User: This site mixes greasy side chains with charged and polar ones across strands and loops, and a binder has to suit them all. The target is the abnormal cell migration protein 18-like fibronectin type I domain-containing protein from Tylenchomorpha.

Target sequence: MESKIKTILTLITLFALIANIYGQGVCVHQGKEYRNGEEWTYRSFIMRCDVHHNYWQTKVVACVSLMGDRIPVGGQKSDRHGLWKCIQDPSGNTRLVQE

Starting nanobody: QVQLVESGGGLVQPGGSLRLSCAASGSTFSIYSMGWYRQAPGKQRELVAHISSSGKTIYADSVKGRFTISRDNAKNTVYLQMNSLKPEDTAVYYCNEKDYIFRPGYDGGPGGEDSWGQGTQVTVSS

The two are predicted to dock like this:
Amino acid sequence: MESKIKTILTLITLFALIANIYGQGVCVHQGKEYRNGEEWTYRSFIMRCDVHHNYWQTKVVACVSLMGDRIPVGGQKSDRHGLWKCIQDPSGNTRLVQE
Amino acid sequence: QVQLVESGGGLVQPGGSLRLSCAASGSTFSIYSMGWYRQAPGKQRELVAHISSSGKTIYADSVKGRFTISRDNAKNTVYLQMNSLKPEDTAVYYCNEKDYIFRPGYDGGPGGEDSWGQGTQVTVSS
Repeated sequence: MESKIKTILTLITLFALIANIYGQGVCVHQGKEYRNGEEWTYRSFIMRCDVHHNYWQTKVVACVSLMGDRIPVGGQKSDRHGLWKCIQDPSGNTRLVQE
Repeated sequence: QVQLVESGGGLVQPGGSLRLSCAASGSTFSIYSMGWYRQAPGKQRELVAHISSSGKTIYADSVKGRFTISRDNAKNTVYLQMNSLKPEDTAVYYCNEKDYIFRPGYDGGPGGEDSWGQGTQVTVSS
């Protein structure tokens, strides 16, 4: 019983160490490192780091309007200057549009 | 890479006028929105005026009715006409190009930081 418990605890510790190593994977954008799920602002866009088992990618998740409002991709928001839309077009580009 | 050069600043008395220019060199000026910002000593940089690629304008409340932003796409230039100047308008004025398009192959890589010029000093003093 005690030997089996030590073996199980060793496997759990090793699995936690391996998971921690993978959880420390990073995205790189413009020479800066970002952790999985971390967001940052680039120009008028909010980026997110998505780390997968054997690759990472950066995605646009929102636009930032001129007045600083977060607008999710596919969404829109009005301010005192008008309507702002965050649009992903068929070519894969994301656009902040002022109407 | 776009380069921005501001000009037209100087010393002016209260109530006077100045016209700032911002010349852009590089790629496709006509598809970008342009903005004027200012920074006074000890303060954060603030938006003064913004003009979209289609000519829609936005002004800070403190300058509405006194300042006019315009653009000349043929000359790749944006202007700020400043009238009825006040001492509180004293600042370094910067222009900035706003690229409202994220292109994954270009912007997802190492390039693509916003460009700012060195600015032009405007001093309003009696």

Reply: Every structure and binding effect here is computed, and none is measured. Numbering runs sequentially along each chain, with no antibody scheme. Each mutant is built on the parent, the best design so far, and compared with it.

User: Binder D114, in CDR3, forms a salt bridge with target R43. Does D114->E reduce binding?

Reply: Yes, predicted binding drops. E114 makes no lasting contact, though binder P110 gains a backbone hydrogen bond to target G31. Keeping the charge does not preserve the bridge in this setting.

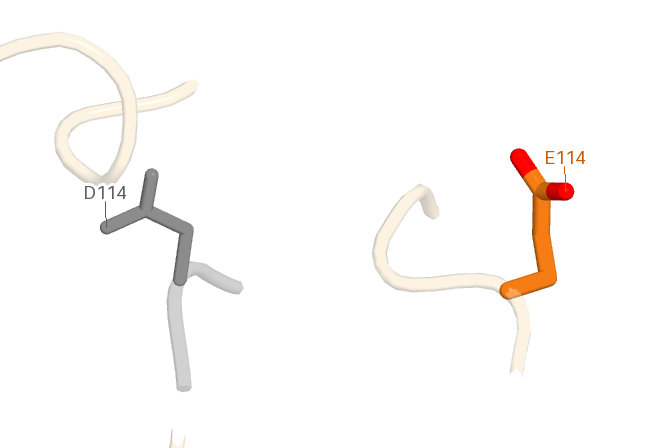
D114->E, with no target residue near enough to draw; close-ups show old side chains gray, new ones orange and target residues blue. Each close-up shows one of several predicted models, with close polar atoms joined by dashes; the text counts only contacts that most of the models share.

User: Binder I58, in CDR2, rests on target L66 and H81, while N96, in CDR3, has no steady partner. Briefly: I58->Y/N96->D/D114->E and binding?

Reply: A predicted improvement, so this becomes the parent. Y58 keeps the same partners, D96 and E114 both form salt bridges with target R43, and binder W116 settles against it too. More negative charge around that arginine plausibly helps, but the edits arrive together and none can claim the gain alone.

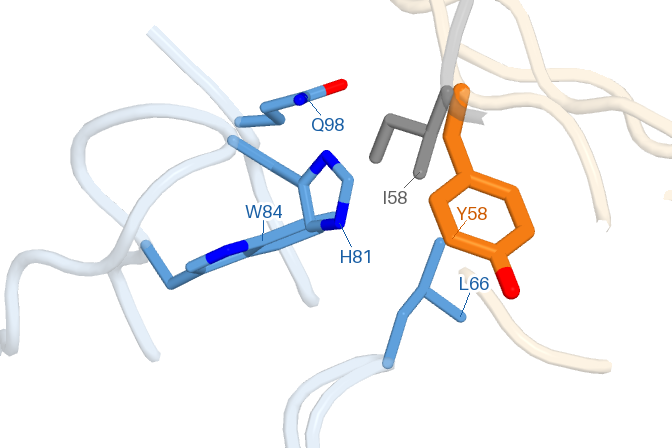
I58->Y with target L66, H81, W84 and Q98.

User: Binder D99, in CDR3, pairs with target R43 and hydrogen-bonds to S44. Which way does affinity move with D99->Y?

Reply: Downward, by prediction. Y99 lies against both residues and bonds to S44 through its backbone, but the salt bridge goes, as does binder W116's contact with R43. A ring seems a poor substitute for the carboxylate.

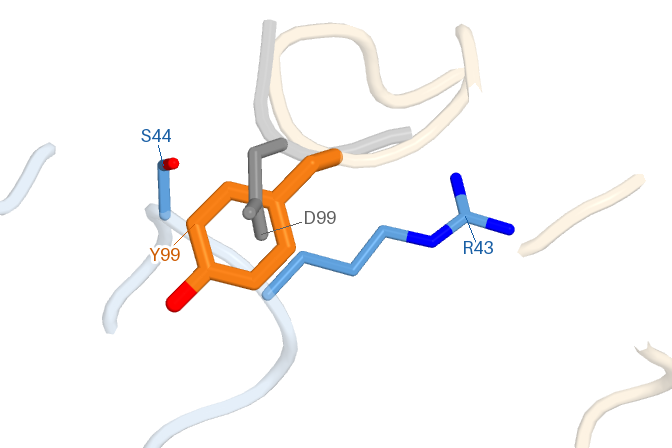
D99->Y with target R43 and S44.

User: Binder F102, in CDR3, nestles among target Y42, F45, M47 and V60, its backbone bonded to T94. How does F102->V stack up against the parent?

Reply: Far behind in predicted binding, with no reliable placement on the target. Valine is probably too short to fill this hydrophobic pocket.

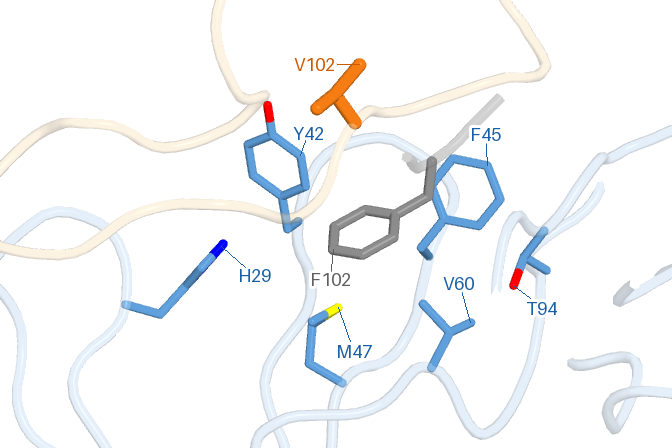
F102->V, overlaid on the parent's pose, with target H29, Y42, F45, M47, V60 and T94.

User: Binder Y106, in CDR3, has no steady target contact. Estimate whether Y106->S improves, impairs or maintains binding.

Reply: It likely improves it, and the edit carries forward. S106 has no partner either. Elsewhere, binder D107 meets target W56 and binder K56 bonds to the backbone of target E99, while a few contacts lapse and binder K98 nears the like-charged R43. The loop may settle differently without the ring, but the contacts offer no direct explanation.

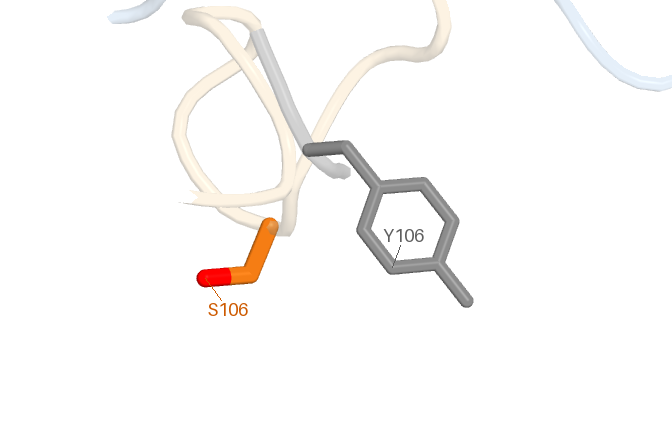
Y106->S, with the old binder overlaid on the new pose and no target residue near enough to draw.

User: Binder Y58 leans on target L66 and H81. Does Y58->D reduce binding?

Reply: Yes, it is predicted to. D58 hydrogen-bonds to target H81 and Q98 but leaves L66, and binder D99 loses some of its hold on R43 and S44. The new polar bonds apparently cannot replace the ring's broad surface.

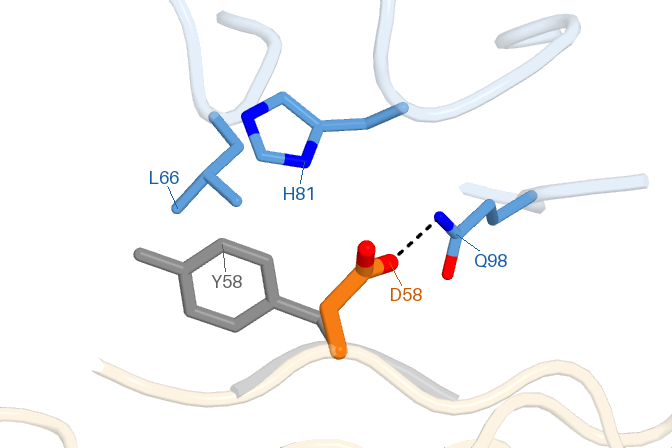
Y58->D with target L66, H81 and Q98.

User: Binder D99 still engages target R43 and S44. Briefly: D99->F and binding?

Reply: A severe predicted impairment. F99 touches R43 and keeps a backbone bond to S44, but offers neither charge nor side-chain hydrogen bonding. Tyrosine's milder loss, in an earlier parent, may reflect its closer engagement with S44.

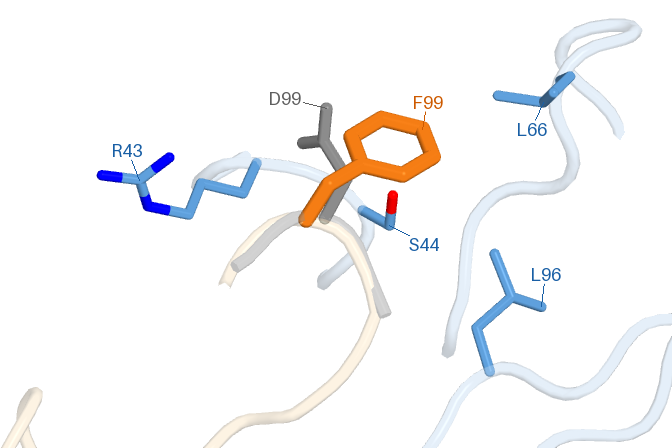
D99->F with target R43, S44, L66 and L96.

User: Binder Y32, in CDR1, lies against target R95, D99 holds R43 and S44, and F102 fills the pocket. Which way does affinity move with Y32->R/D99->Q/F102->V?

Reply: Sharply downward in the prediction, and the binder shifts position. R32 leaves R95, perhaps repelled. Q99 keeps only backbone bonds to S44, V102 misses target M47, and binder D96 loses its salt bridge. Any of the edits could contribute.

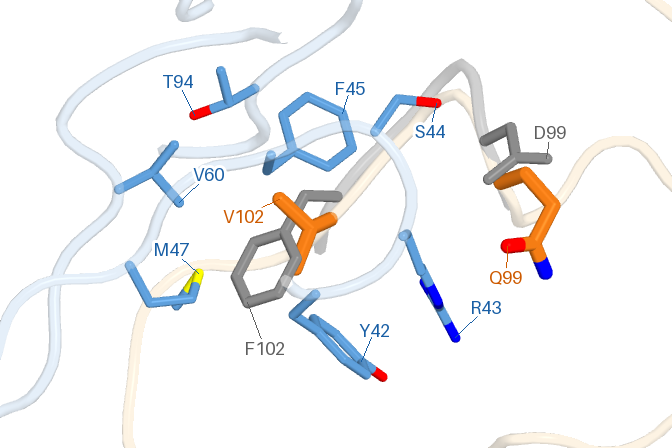
F102->V and D99->Q with target Y42, R43, S44, F45, M47, V60 and T94.

User: In CDR3, binder K98 sits by target R43, F102 is in its pocket, and D107 touches target W56 and bonds to T58 through its backbone. How does K98->W/F102->M/D107->E compare with the parent?

Reply: It is predicted to fall far behind, with no trustworthy bound arrangement. Losing the F102 ring is a plausible cause, given the valine result, but the other edits cloud the reading.

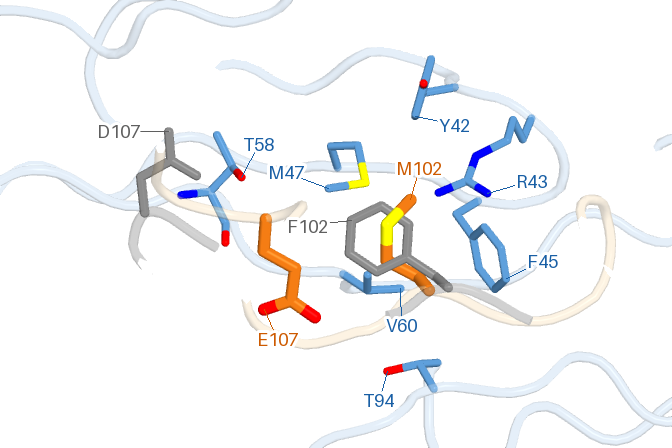
F102->M and D107->E with target Y42, R43, F45, M47, T58, V60 and T94.

User: Estimate the effect of D99->S, which puts a small polar group where the binder's aspartate meets target R43 and S44.

Reply: It likely impairs binding greatly. S99 retains only a backbone bond to S44. Since small and large neutral replacements all fare worse, the carboxylate itself seems to matter.

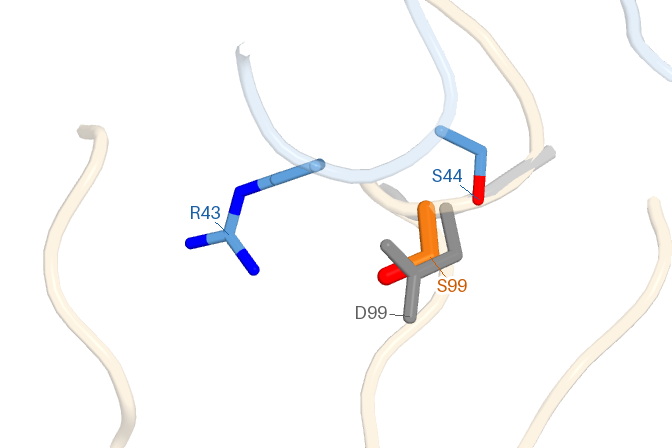
D99->S with target R43 and S44.

User: Binder D96 forms a salt bridge with target R43. Does reverting it, D96->N, reduce binding?

Reply: Yes, steeply, according to the prediction. N96 finds no partner, and binder D99 and W116 also loosen around R43 and S44. The amide is nearly the same size as the acid, so this points to charge and supports a role for N96->D in the earlier gain.

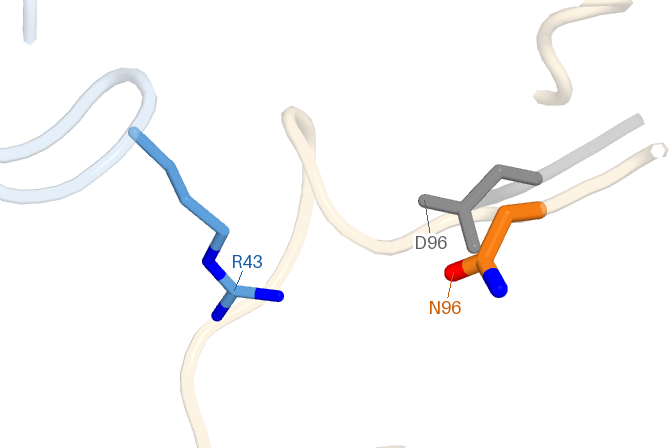
D96->N with target R43.

User: Binder K56, in CDR2, contacts target Q98 and E99. In CDR3, D107 meets target W56 and T58, and P110 rests on H29 and Y42. Briefly: K56->S/D107->Y/P110->I and binding?

Reply: Much weaker, as modelled. S56 only grazes its partners, Y107 moves to target H29, and I110 just brushes V28. Binder G108 and G109 lose their backbone bonds to T58, suggesting that the loop is displaced, though no single edit can be blamed.

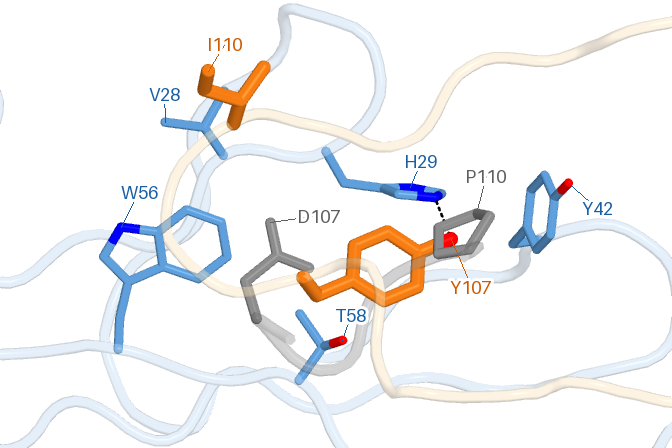
D107->Y and P110->I with target V28, H29, Y42, W56 and T58.

User: Binder S33, in CDR1, skims target L96, Y58 covers L66 and H81, and Y100, in CDR3, pairs its backbone with L96. Where does affinity go with S33->E/Y58->D/Y100->D?

Reply: Far downward, by prediction, and no dependable complex emerges. Acids near leucines may be costly to bury, but only Y58->D has a result of its own.

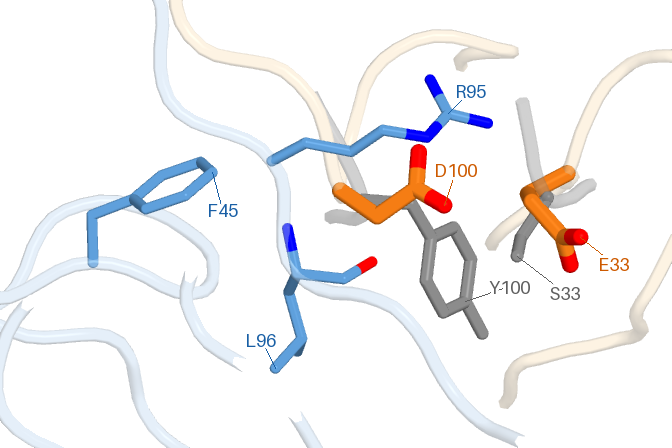
Y100->D and S33->E with target F45, R95 and L96.

User: How does Y58->S, removing the binder's ring from target L66 and H81, stack up against the parent?

Reply: Behind it in predicted binding. S58 makes only glancing contact with target L66, H81 and Q98. Serine is neutral, so lost bulk may also explain the aspartate result.

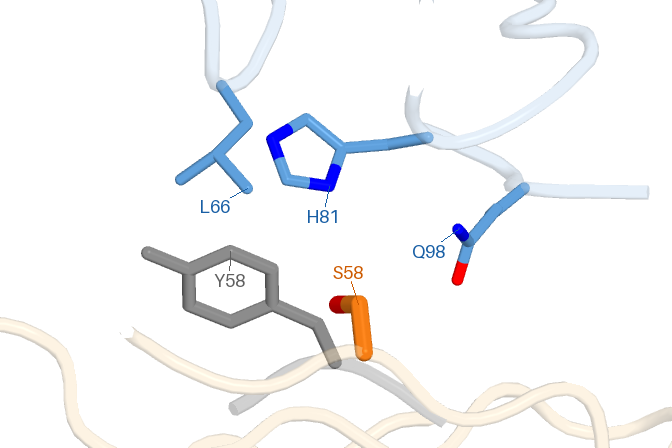
Y58->S with target L66, H81 and Q98.

User: Binder G109, in CDR3, bonds to target T58 through its backbone. Estimate whether G109->N improves, impairs or maintains binding.

Reply: It likely improves it, giving a new parent. N109 keeps that bond, while its side chain hydrogen-bonds to target T58 and the V28 backbone and lies against H29. Binder E114 also bonds to H29. An amide both donates and accepts hydrogen bonds, which probably lets it link these target strands.

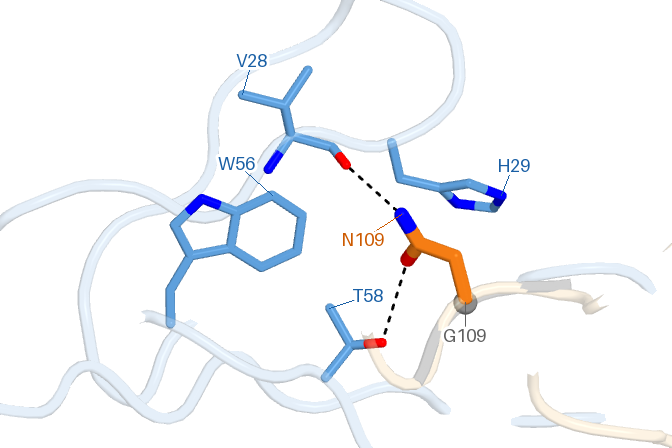
G109->N with target V28, H29, W56 and T58.

User: Binder Y100 pairs its backbone with target L96, D107 touches W56, and both D107 and G108 make backbone bonds to T58. Does Y100->L/D107->N/G108->A reduce binding?

Reply: Yes, the predicted loss is large. L100 keeps its backbone pairing, and N107 bonds to the W56 backbone, but neither N107 nor A108 holds T58. Alanine may restrict a turn that glycine allows, though the edits cannot be separated.

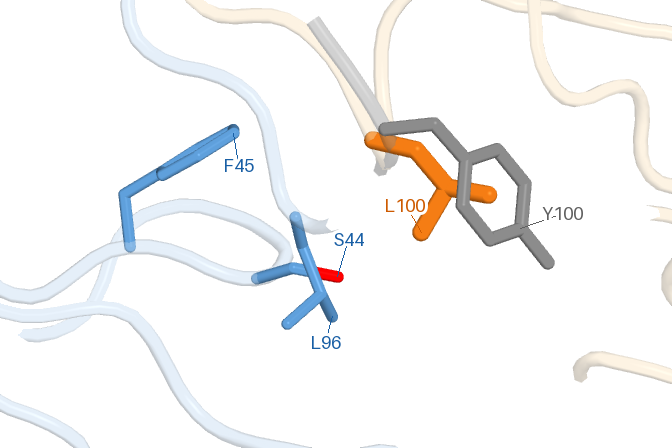
Y100->L with target S44, F45 and L96.

User: Binder Y32 lies against target R95. Briefly: Y32->K and binding?

Reply: It is expected to impair it badly. K32 hardly reaches R95, and binder D99 loses much of its grip on S44. As with arginine here, a positive charge replaces a ring beside a positive target residue, so repulsion and lost packing may both contribute.

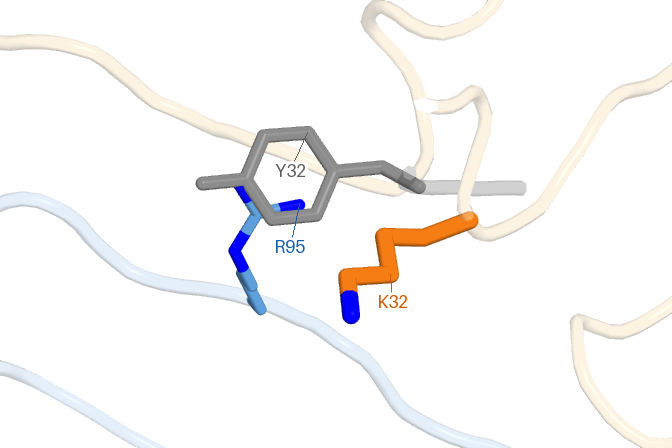
Y32->K with target R95.

User: Binder Y58 still rests on target L66 and H81. Which way does affinity move with Y58->T?

Reply: Downward, as computed. T58 on the binder touches both residues and adds a hydrogen bond to target Q98, so the contacts alone don't explain the loss. Its smaller surface is a possible reason, consistent with serine and aspartate.

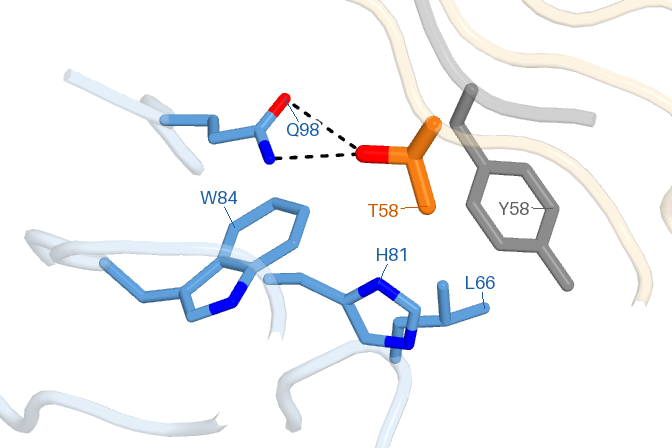
Y58->T with target L66, H81, W84 and Q98.

User: Which design comes out best, and what does this target want?

Reply: The best carries I58->Y/N96->D/Y106->S/G109->N/D114->E. Its predicted binding is far better than the starting nanobody's, and its interface is modelled with confidence.

Final sequence: QVQLVESGGGLVQPGGSLRLSCAASGSTFSIYSMGWYRQAPGKQRELVAHISSSGKTYYADSVKGRFTISRDNAKNTVYLQMNSLKPEDTAVYYCDEKDYIFRPGSDGNPGGEESWGQGTQVTVSS

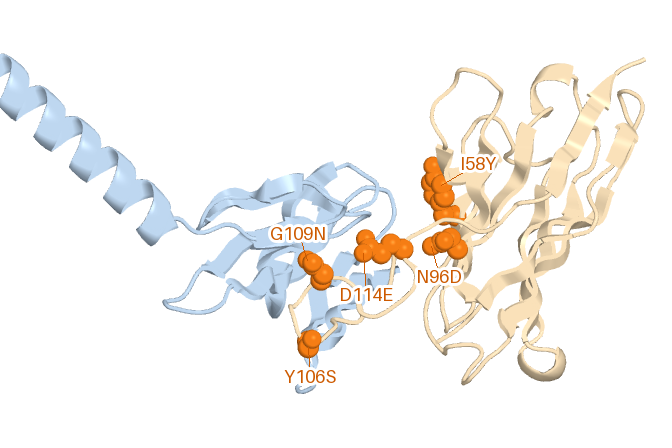
The final complex, with the target pale blue, the binder pale orange and side chains that differ from the start as orange spheres.

The predictions favor aromatic rings at binder F102, in the pocket of target Y42, F45, M47 and V60; at Y32, against target R95; and at Y58, over target L66 and H81. They also favor acids near target R43 and S44. Binder D96 makes the salt bridge, while D99 mainly holds S44 in the final model. E114 is carried along, though it fares worse when introduced alone.

CDR3 also holds on through its backbone, with Y100 bonded to target L96, F102 to T94, and D107 through N109 to target T58. Here the predictions favor an amide at binder position 109 and serine over tyrosine at 106. They argue against shrinking binder residues 58 or 102, neutralizing 96 or 99, placing a positive charge at 32, or making combined changes that pull the loop off target T58.